The target is the cell division control protein 45 homolog from Saccharolobus solfataricus.

Target sequence: MVKRNSKEIVMEVFLGEPNNQEIREVVRNVYSKDNLCLSAYYSIEPILFSFIISKNTKNSFTLSFIPEECETQIRLDANGKWIIDNKKKYFLGQNSFCSYLPITAEDVLPIVSCIITSTILDRRSLSEWELETIREMEKFDMTIEKNLKIPAYKTLPAFLSLMFSLDPYIPGISGNRENAISLIREVNASEISKLEDLNESQLNTLLFRIISTIVKENPKFTRDDIITDRFFYLDYDILELAFSLIYSFDTIGSNEILQFVLSSSYAEALISRFRQTLSKGFSINSIENKQSYYIVETSNLTSPLLAQIILLQLQKIRRDKMIVIRDNDRLFTSRFFIPSVKKEGLIKIDDRVKNLIGI

Starting nanobody binder, numbered sequentially: EVQLVESGGGLVKPGGSLRLSCAASGFTFSSYAAYWFRQAPGKEREFVSAISSGGSTYYADSVKGRFTISRDNAKNSLYLQMNSLRAEDTAVYYCVTYTIEGDKITIYWGQGTLVTVSS

Computed backbone of the complex, before any changes:
């Protein structure tokens, strides 16, 4: 049991639960500004939040990654997420910034995608406020069901859905076509069966195998980590779309997020690119723990951020250092991990970059 | 110093056609995607069409088959050919683009051009 001194207790009481109605009003006021400058940290959630707001600005919108440049700011610290506007600070706890946006038919897809992406990156469940926000989208035909946390389980052959699973990462199965096919055959299903087509006996056997495999690497893994609320909109699986956004953001850059927010039909391009990449297979071969970074040797896994998501689940790393990918003779990271380099997407680790970031 | 100036709006009968233009200046237009949005009276801004820097095109379902987006990078111009116009197409139409420069991403909106579809 951890004891806290009286100053810590007082600080936690003042920070407390978010005042969700007050934050919603602040966001509404920010949303309605004619010209908006917003300072943010370089991550997919603040970028999604910012670009959704930009659709309502009258003349221009600037997103700046220079700290405190703008009077409107979104920040992350050890206590959680903050909005600062006109020098007043508003505490969001862990809730996604996007959970406070006005919900319109035009913005359902980017808002729900932002919220789900936030939970993936933060490695947390949806809060009650976030779930209530998504439930408001049911009037726009959002579908919510409790089911498998496996991508595209309604539409892809089951072995591809398993092969494409990054959260949960299934050791030996994720990224491995042959083993994914073998597992589907072991439950007496055909290679063209979809996961939703499995009968109860087949599904129970499959879940037992998956959970047994994951628990060996992560003893805290439970059924609640693979049977969760699932969200669908316009036939998009929001979990799959969220990972597609993370992949394109990390490997290509923030312009991919902007295209998605401004042109919702771009979701098909994001998903198609991600599926094509994952269908080649991938592996994580080794991890070296250096003083200021992890070197992760991979085959065909080019996103350092996706590698972090996987390795945190496997308890092989902590969220304390950047990820550097080694793929053959290539050594690279992404702007997510070294935003000061000011180059979108993947960043080769050469002498210039080493000097800039002090390694 | 980025400027987007729309033109070509006006009054047109149902079933008619209009061609909107957007003149861009102050940045390298060819490097960025460009968009048409519209806002009907009392409604939110809605996506109409997009064209990537490489020329790939995207359309809202409500305008597919009737509207065609194009760009002329040599003239720094964006176009929207609108055919088979309907009353529900009545809106202010906006040209939209962005720039990315190191630590800043800026999204620019033009002033808009009014399209009225009425008998």
């Amino acid at each position: 049991m951890v004891k806290r001194n009286s100053k810590e207790i007082v600080m936690e009481v003042f920070l407390g639960e978010p005042n969700n109605q007050e934050i919603r009003e602040v966001v509404r006021n920010v949303y309605s500004k004619d010209n908006l400058c917003l300072s943010a940290y370089y991550s997919i959630e603040p970028i999604l939040f910012s670009f959704i707001i930009s659709k309502n600005t009258k003349n221009s919108f600037t997103l700046s990654f220079i700290p405190e440049e703008c009077e409107t700011q979104i920040r992350l610290d050890a206590n959680g997420k903050w909005i600062i506007d006109n020098k007043k600070k508003y505490f969001l706890g862990q809730n996604s910034f996007c959970s406070y946006l006005p919900i319109t038919a035009e913005d359902v897809l980017p808002i729900v995608s932002c919220i789900i992406t936030s939970t993936i990156l933060d490695r947390r469940s949806l809060s009650e406020w976030e779930l209530e926000t998504i439930r408001e989208m049911e009037k726009f035909d959002m579908t919510i069901e409790k089911n498998l946390k496996i991508p595209a389980y309604k539409t892809l052959p089951a072995f591809l859905s398993l092969m494409f699973s990054l959260d949960p990462y299934i050791p030996g199965i994720s990224g491995n076509r042959e083993n994914a096919i073998s597992l589907i055959r072991e439950v007496n299903a055909s290679e063209i069966s979809k996961l939703e087509d499995l009968n109860e006996s087949q599904l129970n056997t499959l879940l037992f195998r998956i959970i047994s495999t994951i628990v060996k690497e992560n003893p805290k893994f439970t059924r609640d980590d693979i049977i969760t609320d699932r969200f669908f909109y316009l036939d998009y699986d929001i979990l799959e779309l969220a990972f597609s956004l993370i992949y394109s953001f990390d490997t290509i850059g923030s312009n991919e997020i902007l295209q998605f927010v401004l042109s919702s039909s771009y979701a098909e391009a994001l998903i198609s690119r991600f599926r094509q990449t994952l269908s080649k297979g991938f592996s994580i071969n080794s991890i070296e723990n250096k003083q200021s970074y992890y070197i992760v040797e991979t085959s065909n896994l080019t996103s350092p951020l996706l590698a972090q998501i996987i390795l945190l689940q496997l308890q092989k790393i902590r969220r304390d250092k950047m990820i550097v990918i080694r793929d053959n003779d290539r050594l690279f990271t992404s702007r997510f991990f070294i935003p000061s380099v000011k180059k979108e997407g993947l960043i080769k680790i050469d002498d210039r970059v080493k000097n800039l970031i002090g390694i | 110093e980025v400027q987007l100036v729309e033109s070509g709006g006006g009054l047109v009968k149902p079933g008619g056609s209009l061609r909107l233009s957007c003149a861009a200046s102050g940045f390298t237009f060819s490097s960025y995607a460009a968009y048409w949005f519209r806002q009907a009276p009392g409604k939110e801004r809605e996506f109409v069409s997009a064209i990537s820097s490489g020329g790939s095109t995207y359309y809202a379902d409500s305008v597919k088959g009737r509207f065609t987006i194009s760009r002329d990078n040599a003239k720094n111009s964006l176009y929207l050919q609108m055919n088979s116009l309907r009353a529900e197409d009545t809106a202010v139409y906006y040209c939209v683009t962005y720039t990315i420069e190191g630590d800043k991403i800026t999204i620019y909106w033009g002033q808009g051009t009014l399209v009225t579809v009425s008998s």

All structures and binding changes here are computational predictions, not measurements.

## Design 1

Binder serine 52, which has no steady target contact, changes to tyrosine. Which way does predicted binding move?

Result: Nowhere; it stays about flat. Tyr52 rests against target Gln259 and Tyr266, but binder Ile105 loses its packing against target Leu63, possibly offsetting any gain. The starting design is kept.

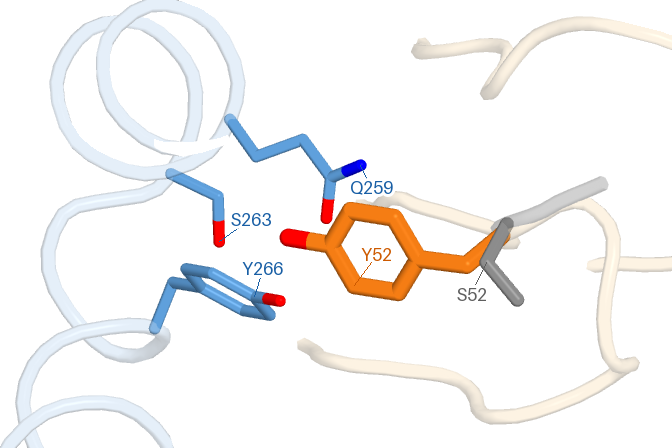
Serine 52 to tyrosine beside target Gln259, Ser263 and Tyr266, with the old side chain gray, the new one orange and target residues blue. Each close-up shows one of several predicted models, with close polar atoms joined by dashes; some don't hold up in repeat predictions, and the text doesn't count them.

## Design 2

Binder Tyr98 lies against target Asn255 and Leu258. Would swapping tyrosine 98 to tryptophan strengthen predicted binding?

Result: No, it would weaken instead, so the swap is dropped. Trp98 touches the same two helix residues. The contacts do not explain the loss, though the larger ring may fit less comfortably.

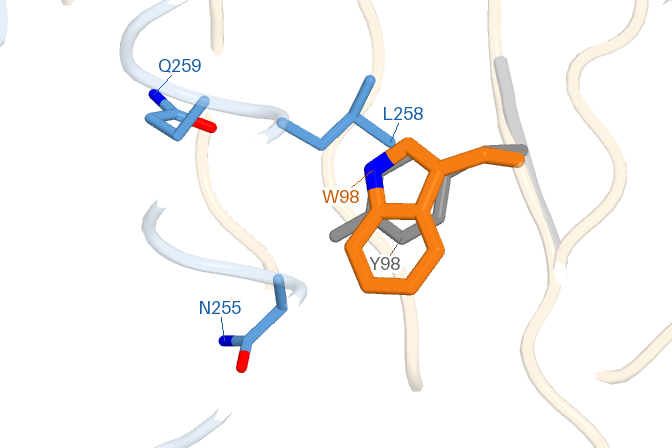
Tyrosine 98 to tryptophan, with target Asn255, Leu258 and Gln259.

## Design 3

Binder Ser52 lacks a steady partner, while Lys104 touches target Thr62 and Ser64 and forms a salt bridge with Glu69. Briefly, what do serine 52 to phenylalanine and lysine 104 to arginine do to modelled binding?

Result: They improve it, making this the best design so far. Phe52 meets target Gln259 and Tyr266, and Arg104 keeps the Thr62 and Glu69 contacts. Aromatic packing or arginine's broader charged group may help, but neither swap is tested alone, and tyrosine made similar contacts without a gain.

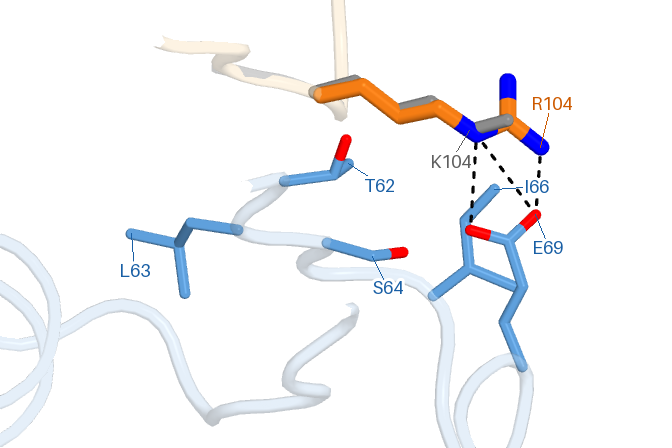
Lysine 104 to arginine, with target Thr62, Ser64 and Glu69.

## Design 4

Binder Arg104 pairs with target Glu69, and Ile105 nestles against target Phe51 and Phe65. Is a design with arginine 104 to glycine and isoleucine 105 to tryptophan worth pursuing?

Result: Not for predicted binding, which is about unchanged, so neither swap stays. Trp105 keeps both phenylalanine contacts, reaches target Asn255 and Leu258, and hydrogen-bonds to Ser254. Gly104 gives up the salt bridge, so gains and losses may cancel.

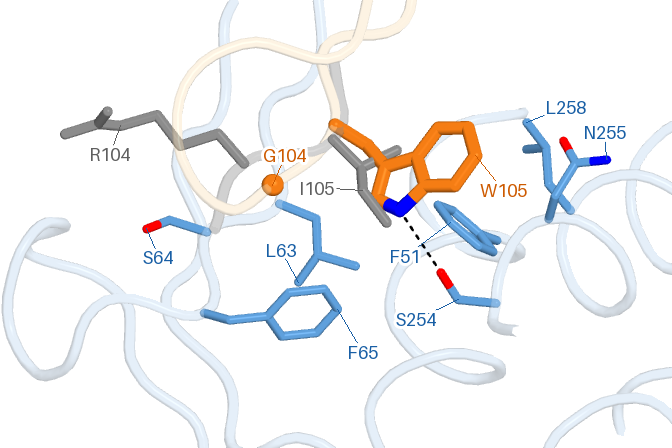
Arginine 104 to glycine and isoleucine 105 to tryptophan, with target Phe51, Phe65, Ser254 and Leu258.

## Design 5

Binder Ile105 sits against those two target phenylalanines, and Thr106 hydrogen-bonds to target Thr62. Where does computed binding go with isoleucine 105 to lysine and threonine 106 to glutamine?

Result: Sharply downward, and both swaps are discarded. Lys105 gains hydrogen bonds to target Ser254 and Asn255 and a salt bridge with Glu344, but leaves Phe65. Gln106 touches Thr62 without the hydrogen bond, and binder Trp109 loses its bonds to the target backbone. The new polar contacts probably cannot repay these losses and the cost of a charge in a greasy site.

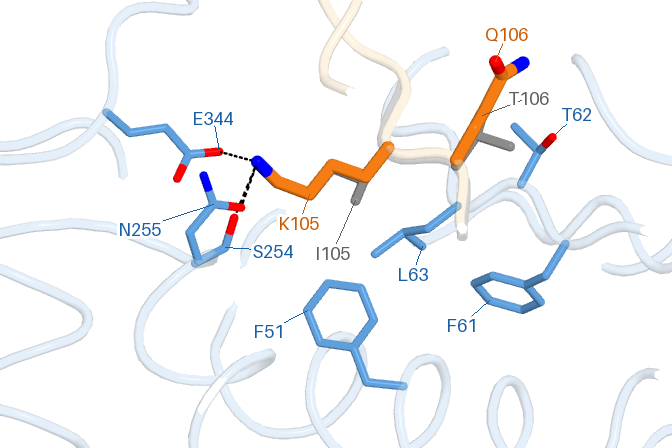
Isoleucine 105 to lysine and threonine 106 to glutamine, with target Phe51, Thr62 and Glu344.

## Design 6

Binder Ile100 only grazes target Asn255, while Ile107 contacts target Phe51, Phe61 and Leu258. If the binder carried isoleucine 100 to arginine and isoleucine 107 to leucine, would predicted binding get stronger?

Result: Yes, and this becomes the best design so far. Arg100 hydrogen-bonds to target Ser254 and Asn255 and forms a salt bridge with Glu344. Leu107 trades packing against target Phe61 for Leu262. Arginine plausibly suits the polar patch, reaching it while Ile105 stays hydrophobic, though either swap could contribute.

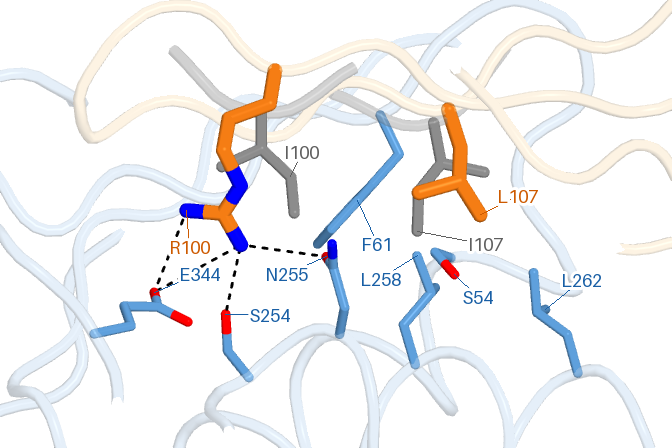
Isoleucine 100 to arginine and isoleucine 107 to leucine, with target Phe61, Ser254, Asn255, Leu262 and Glu344.

## Design 7

Binder Ala50 brushes target Ser263, and Arg100 holds the polar patch around target Glu344. In short, how do alanine 50 to asparagine and arginine 100 to threonine affect modelled binding?

Result: They impair it and are dropped. Asn50 hydrogen-bonds to target Gln259, but Thr100 finds no steady partner. The binder also shifts, and its Phe47 loses a backbone hydrogen bond to target Glu106. Losing arginine's reach is a likely cause, although Asn50 may share the blame.

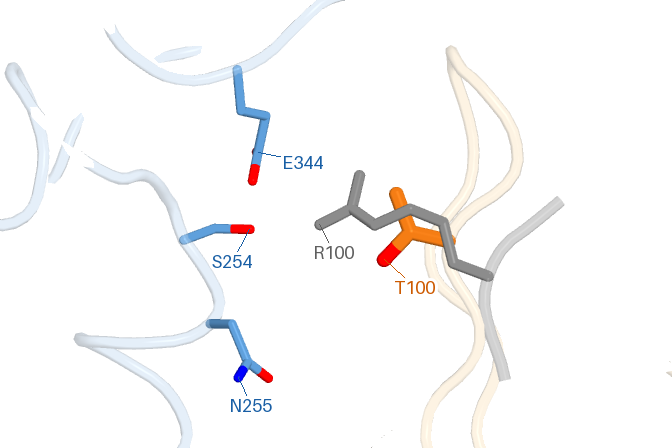
Arginine 100 to threonine, with target Ser254, Asn255 and Glu344.

## Design 8

Binder Leu107 touches target Phe51, Leu258 and Leu262, while Tyr108 skims target Asn59 and Ser60. Is leucine 107 to isoleucine with tyrosine 108 to valine worth pursuing?

Result: Not for binding, which is predicted to stay level; neither swap is kept. Ile107 retains Phe51 and Leu258, and Val108 makes the same faint contacts as tyrosine. The hydrophobic site seems to accept either leucine or isoleucine.

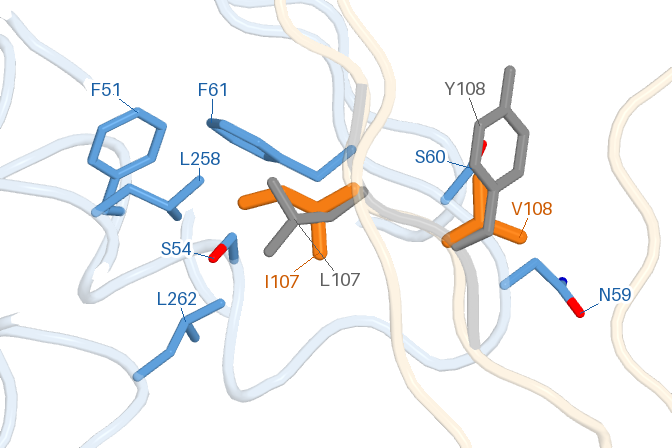
Leucine 107 to isoleucine and tyrosine 108 to valine, with target Phe51, Asn59, Ser60 and Leu258.

## Design 9

Binder Phe27 makes no lasting target contact, and Leu107 occupies that same hydrophobic site. Which direction does predicted binding take with phenylalanine 27 to arginine and leucine 107 to isoleucine?

Result: Slightly upward, so this is now the best design so far. Arg27 has no steady partner either, and Ile107 lets go of target Leu262. Elsewhere, binder Phe37 meets target Lys55, and Trp109 hydrogen-bonds to the backbone of target Ser54. Subtle settling may explain the small gain, which cannot be assigned to either swap.

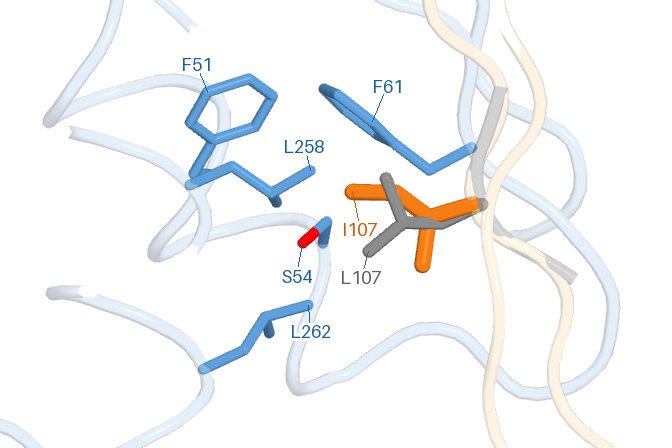
Leucine 107 to isoleucine, with target Phe51, Ser54, Leu258 and Leu262.

## Design 10

Binder Arg100 bonds with target Ser254, Asn255 and Glu344, though it lies near the like-charged Arg335. Binder Tyr108 now leans on target Ser60. Would arginine 100 to asparagine and tyrosine 108 to glycine strengthen computed binding?

Result: No, it would weaken greatly, and both are rejected. Asn100 offers only a hydrogen bond to Glu344, and Gly108 loses Ser60. The missing salt bridge probably matters, and flexible glycine may also loosen the binder segment that pairs with the target's strand.

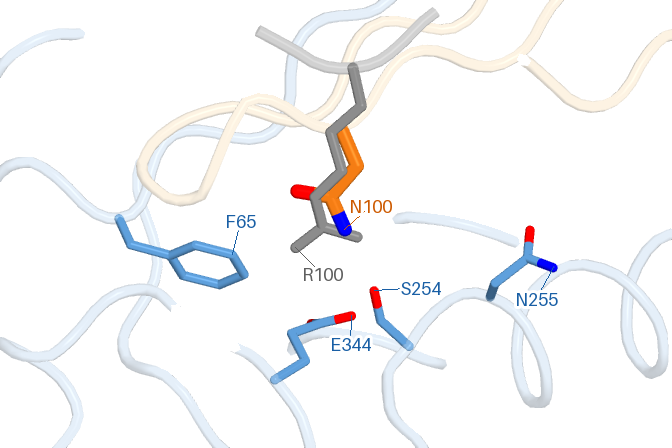
Arginine 100 to asparagine, with target Ser254, Asn255 and Glu344.

## Design 11

Binder Tyr35 hydrogen-bonds to target Gln259 and touches Leu262; binder Arg27 and Ser56 have no steady contacts. Briefly, what do arginine 27 to phenylalanine, tyrosine 35 to phenylalanine and serine 56 to glutamate do to predicted binding?

Result: They have essentially no effect and are not kept. Phe35 loses the hydrogen bond but lies against target Leu258, Leu262 and Ser263, perhaps an even trade. Phe27 and Glu56 remain unengaged.

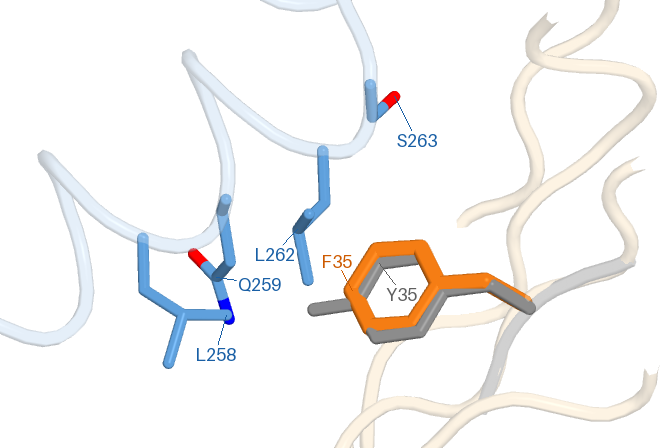
Tyrosine 35 to phenylalanine, with target Leu258, Gln259, Leu262 and Ser263.

## Design 12

Binder Tyr58 rests on target Tyr266, while Arg27 has no regular partner. Is arginine 27 to phenylalanine with tyrosine 58 to arginine worth taking forward?

Result: Not for modelled binding, which hardly changes. Phe27 gains no contact, and Arg58 still lies on Tyr266, suggesting that arginine's long chain and flat tip can stand in for a ring.

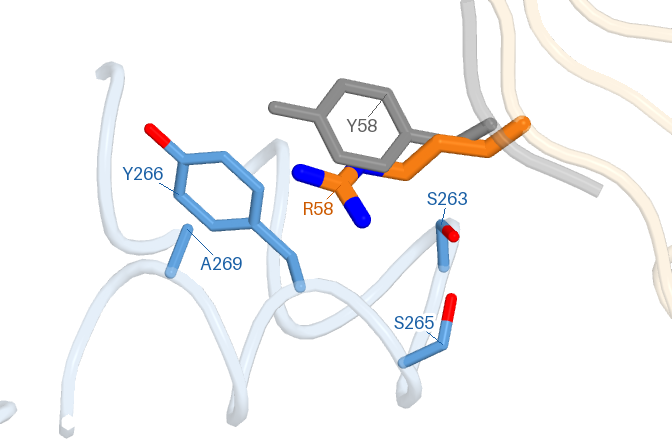
Tyrosine 58 to arginine, with target Ser265, Tyr266 and Ala269.

## Design 13

Binder Tyr35 contacts target Gln259 and Leu262, whereas binder Arg27 and Thr99 do not steadily touch the target. Which way does predicted binding move with arginine 27 to phenylalanine, tyrosine 35 to phenylalanine and threonine 99 to valine?

Result: It stays about flat, and the best design so far stands. Phe35 meets target Leu258 and Leu262, while the other two find no partner. The tyrosine hydroxyl again looks dispensable.

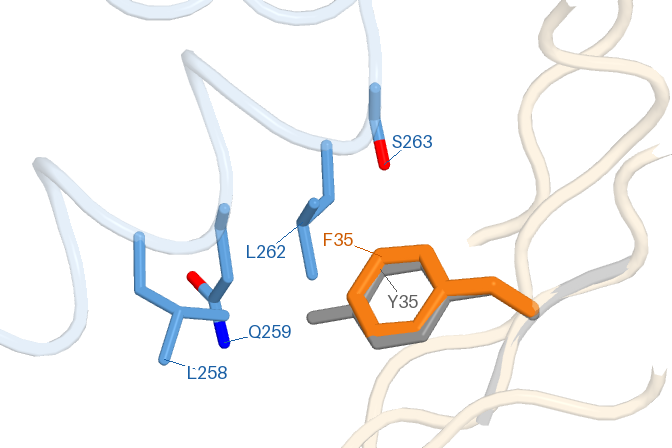
Tyrosine 35 to phenylalanine, with target Leu258, Gln259 and Leu262.

## Design 14

Neither Arg27 nor Ser53 of the binder keeps contact with the target. Would arginine 27 to phenylalanine and serine 53 to arginine strengthen computed binding?

Result: No, it would stay about the same, and neither is kept. Neither new side chain engages the target, which probably explains the tie.

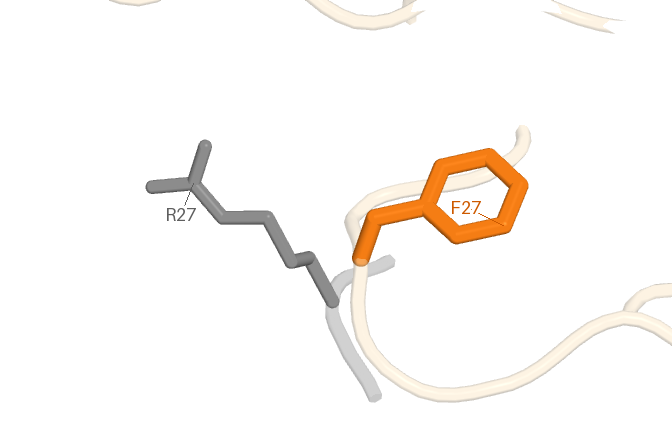
Arginine 27 to phenylalanine, with no target residue near enough to draw.

## Which design is best overall?

Design 9 is, and it is predicted to bind far better than the start, with a confidently modelled interface. It carries phenylalanine 27 to arginine, serine 52 to phenylalanine, isoleucine 100 to arginine and lysine 104 to arginine.

Final sequence: EVQLVESGGGLVKPGGSLRLSCAASGRTFSSYAAYWFRQAPGKEREFVSAIFSGGSTYYADSVKGRFTISRDNAKNSLYLQMNSLRAEDTAVYYCVTYTREGDRITIYWGQGTLVTVSS

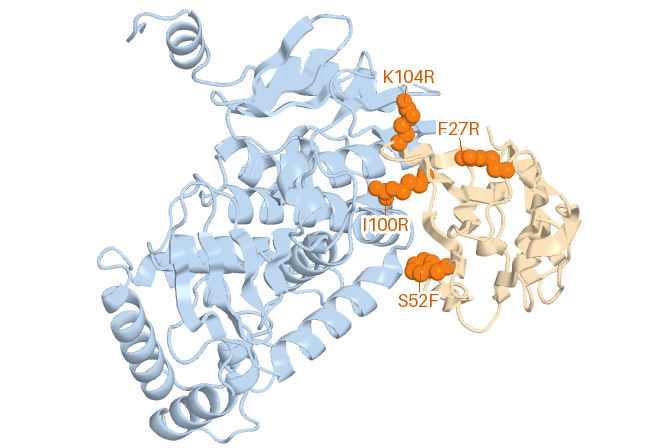
The final complex, with the target pale blue, the binder pale orange and side chains that differ from the start as orange spheres.

## What does this target want from a binder?

The predictions favor a CDR3 loop that runs along the target's strand. Binder Asp103, Ile105, Ile107 and the adjoining Trp109 pair backbone to backbone with target Phe65, Leu63, Phe61 and Asn59. Hydrophobic side chains suit binder positions 105 and 107, beside target Phe51.

Around this core, the favored designs have long, positive side chains at binder positions 100 and 104, reaching target Glu344 and Glu69. Binder aromatics at 35, 37, 52 and 98 cover the largely helical target surface from Asn255 to Tyr266. Every gain comes from paired swaps, so individual contributions remain inferences, and Arg27 appears dispensable.

The predictions argue against tryptophan at binder position 98. They also disfavor combinations that shorten Arg100, especially alongside glycine at 108, or that put lysine at 105 while giving up Thr106's hydrogen bond.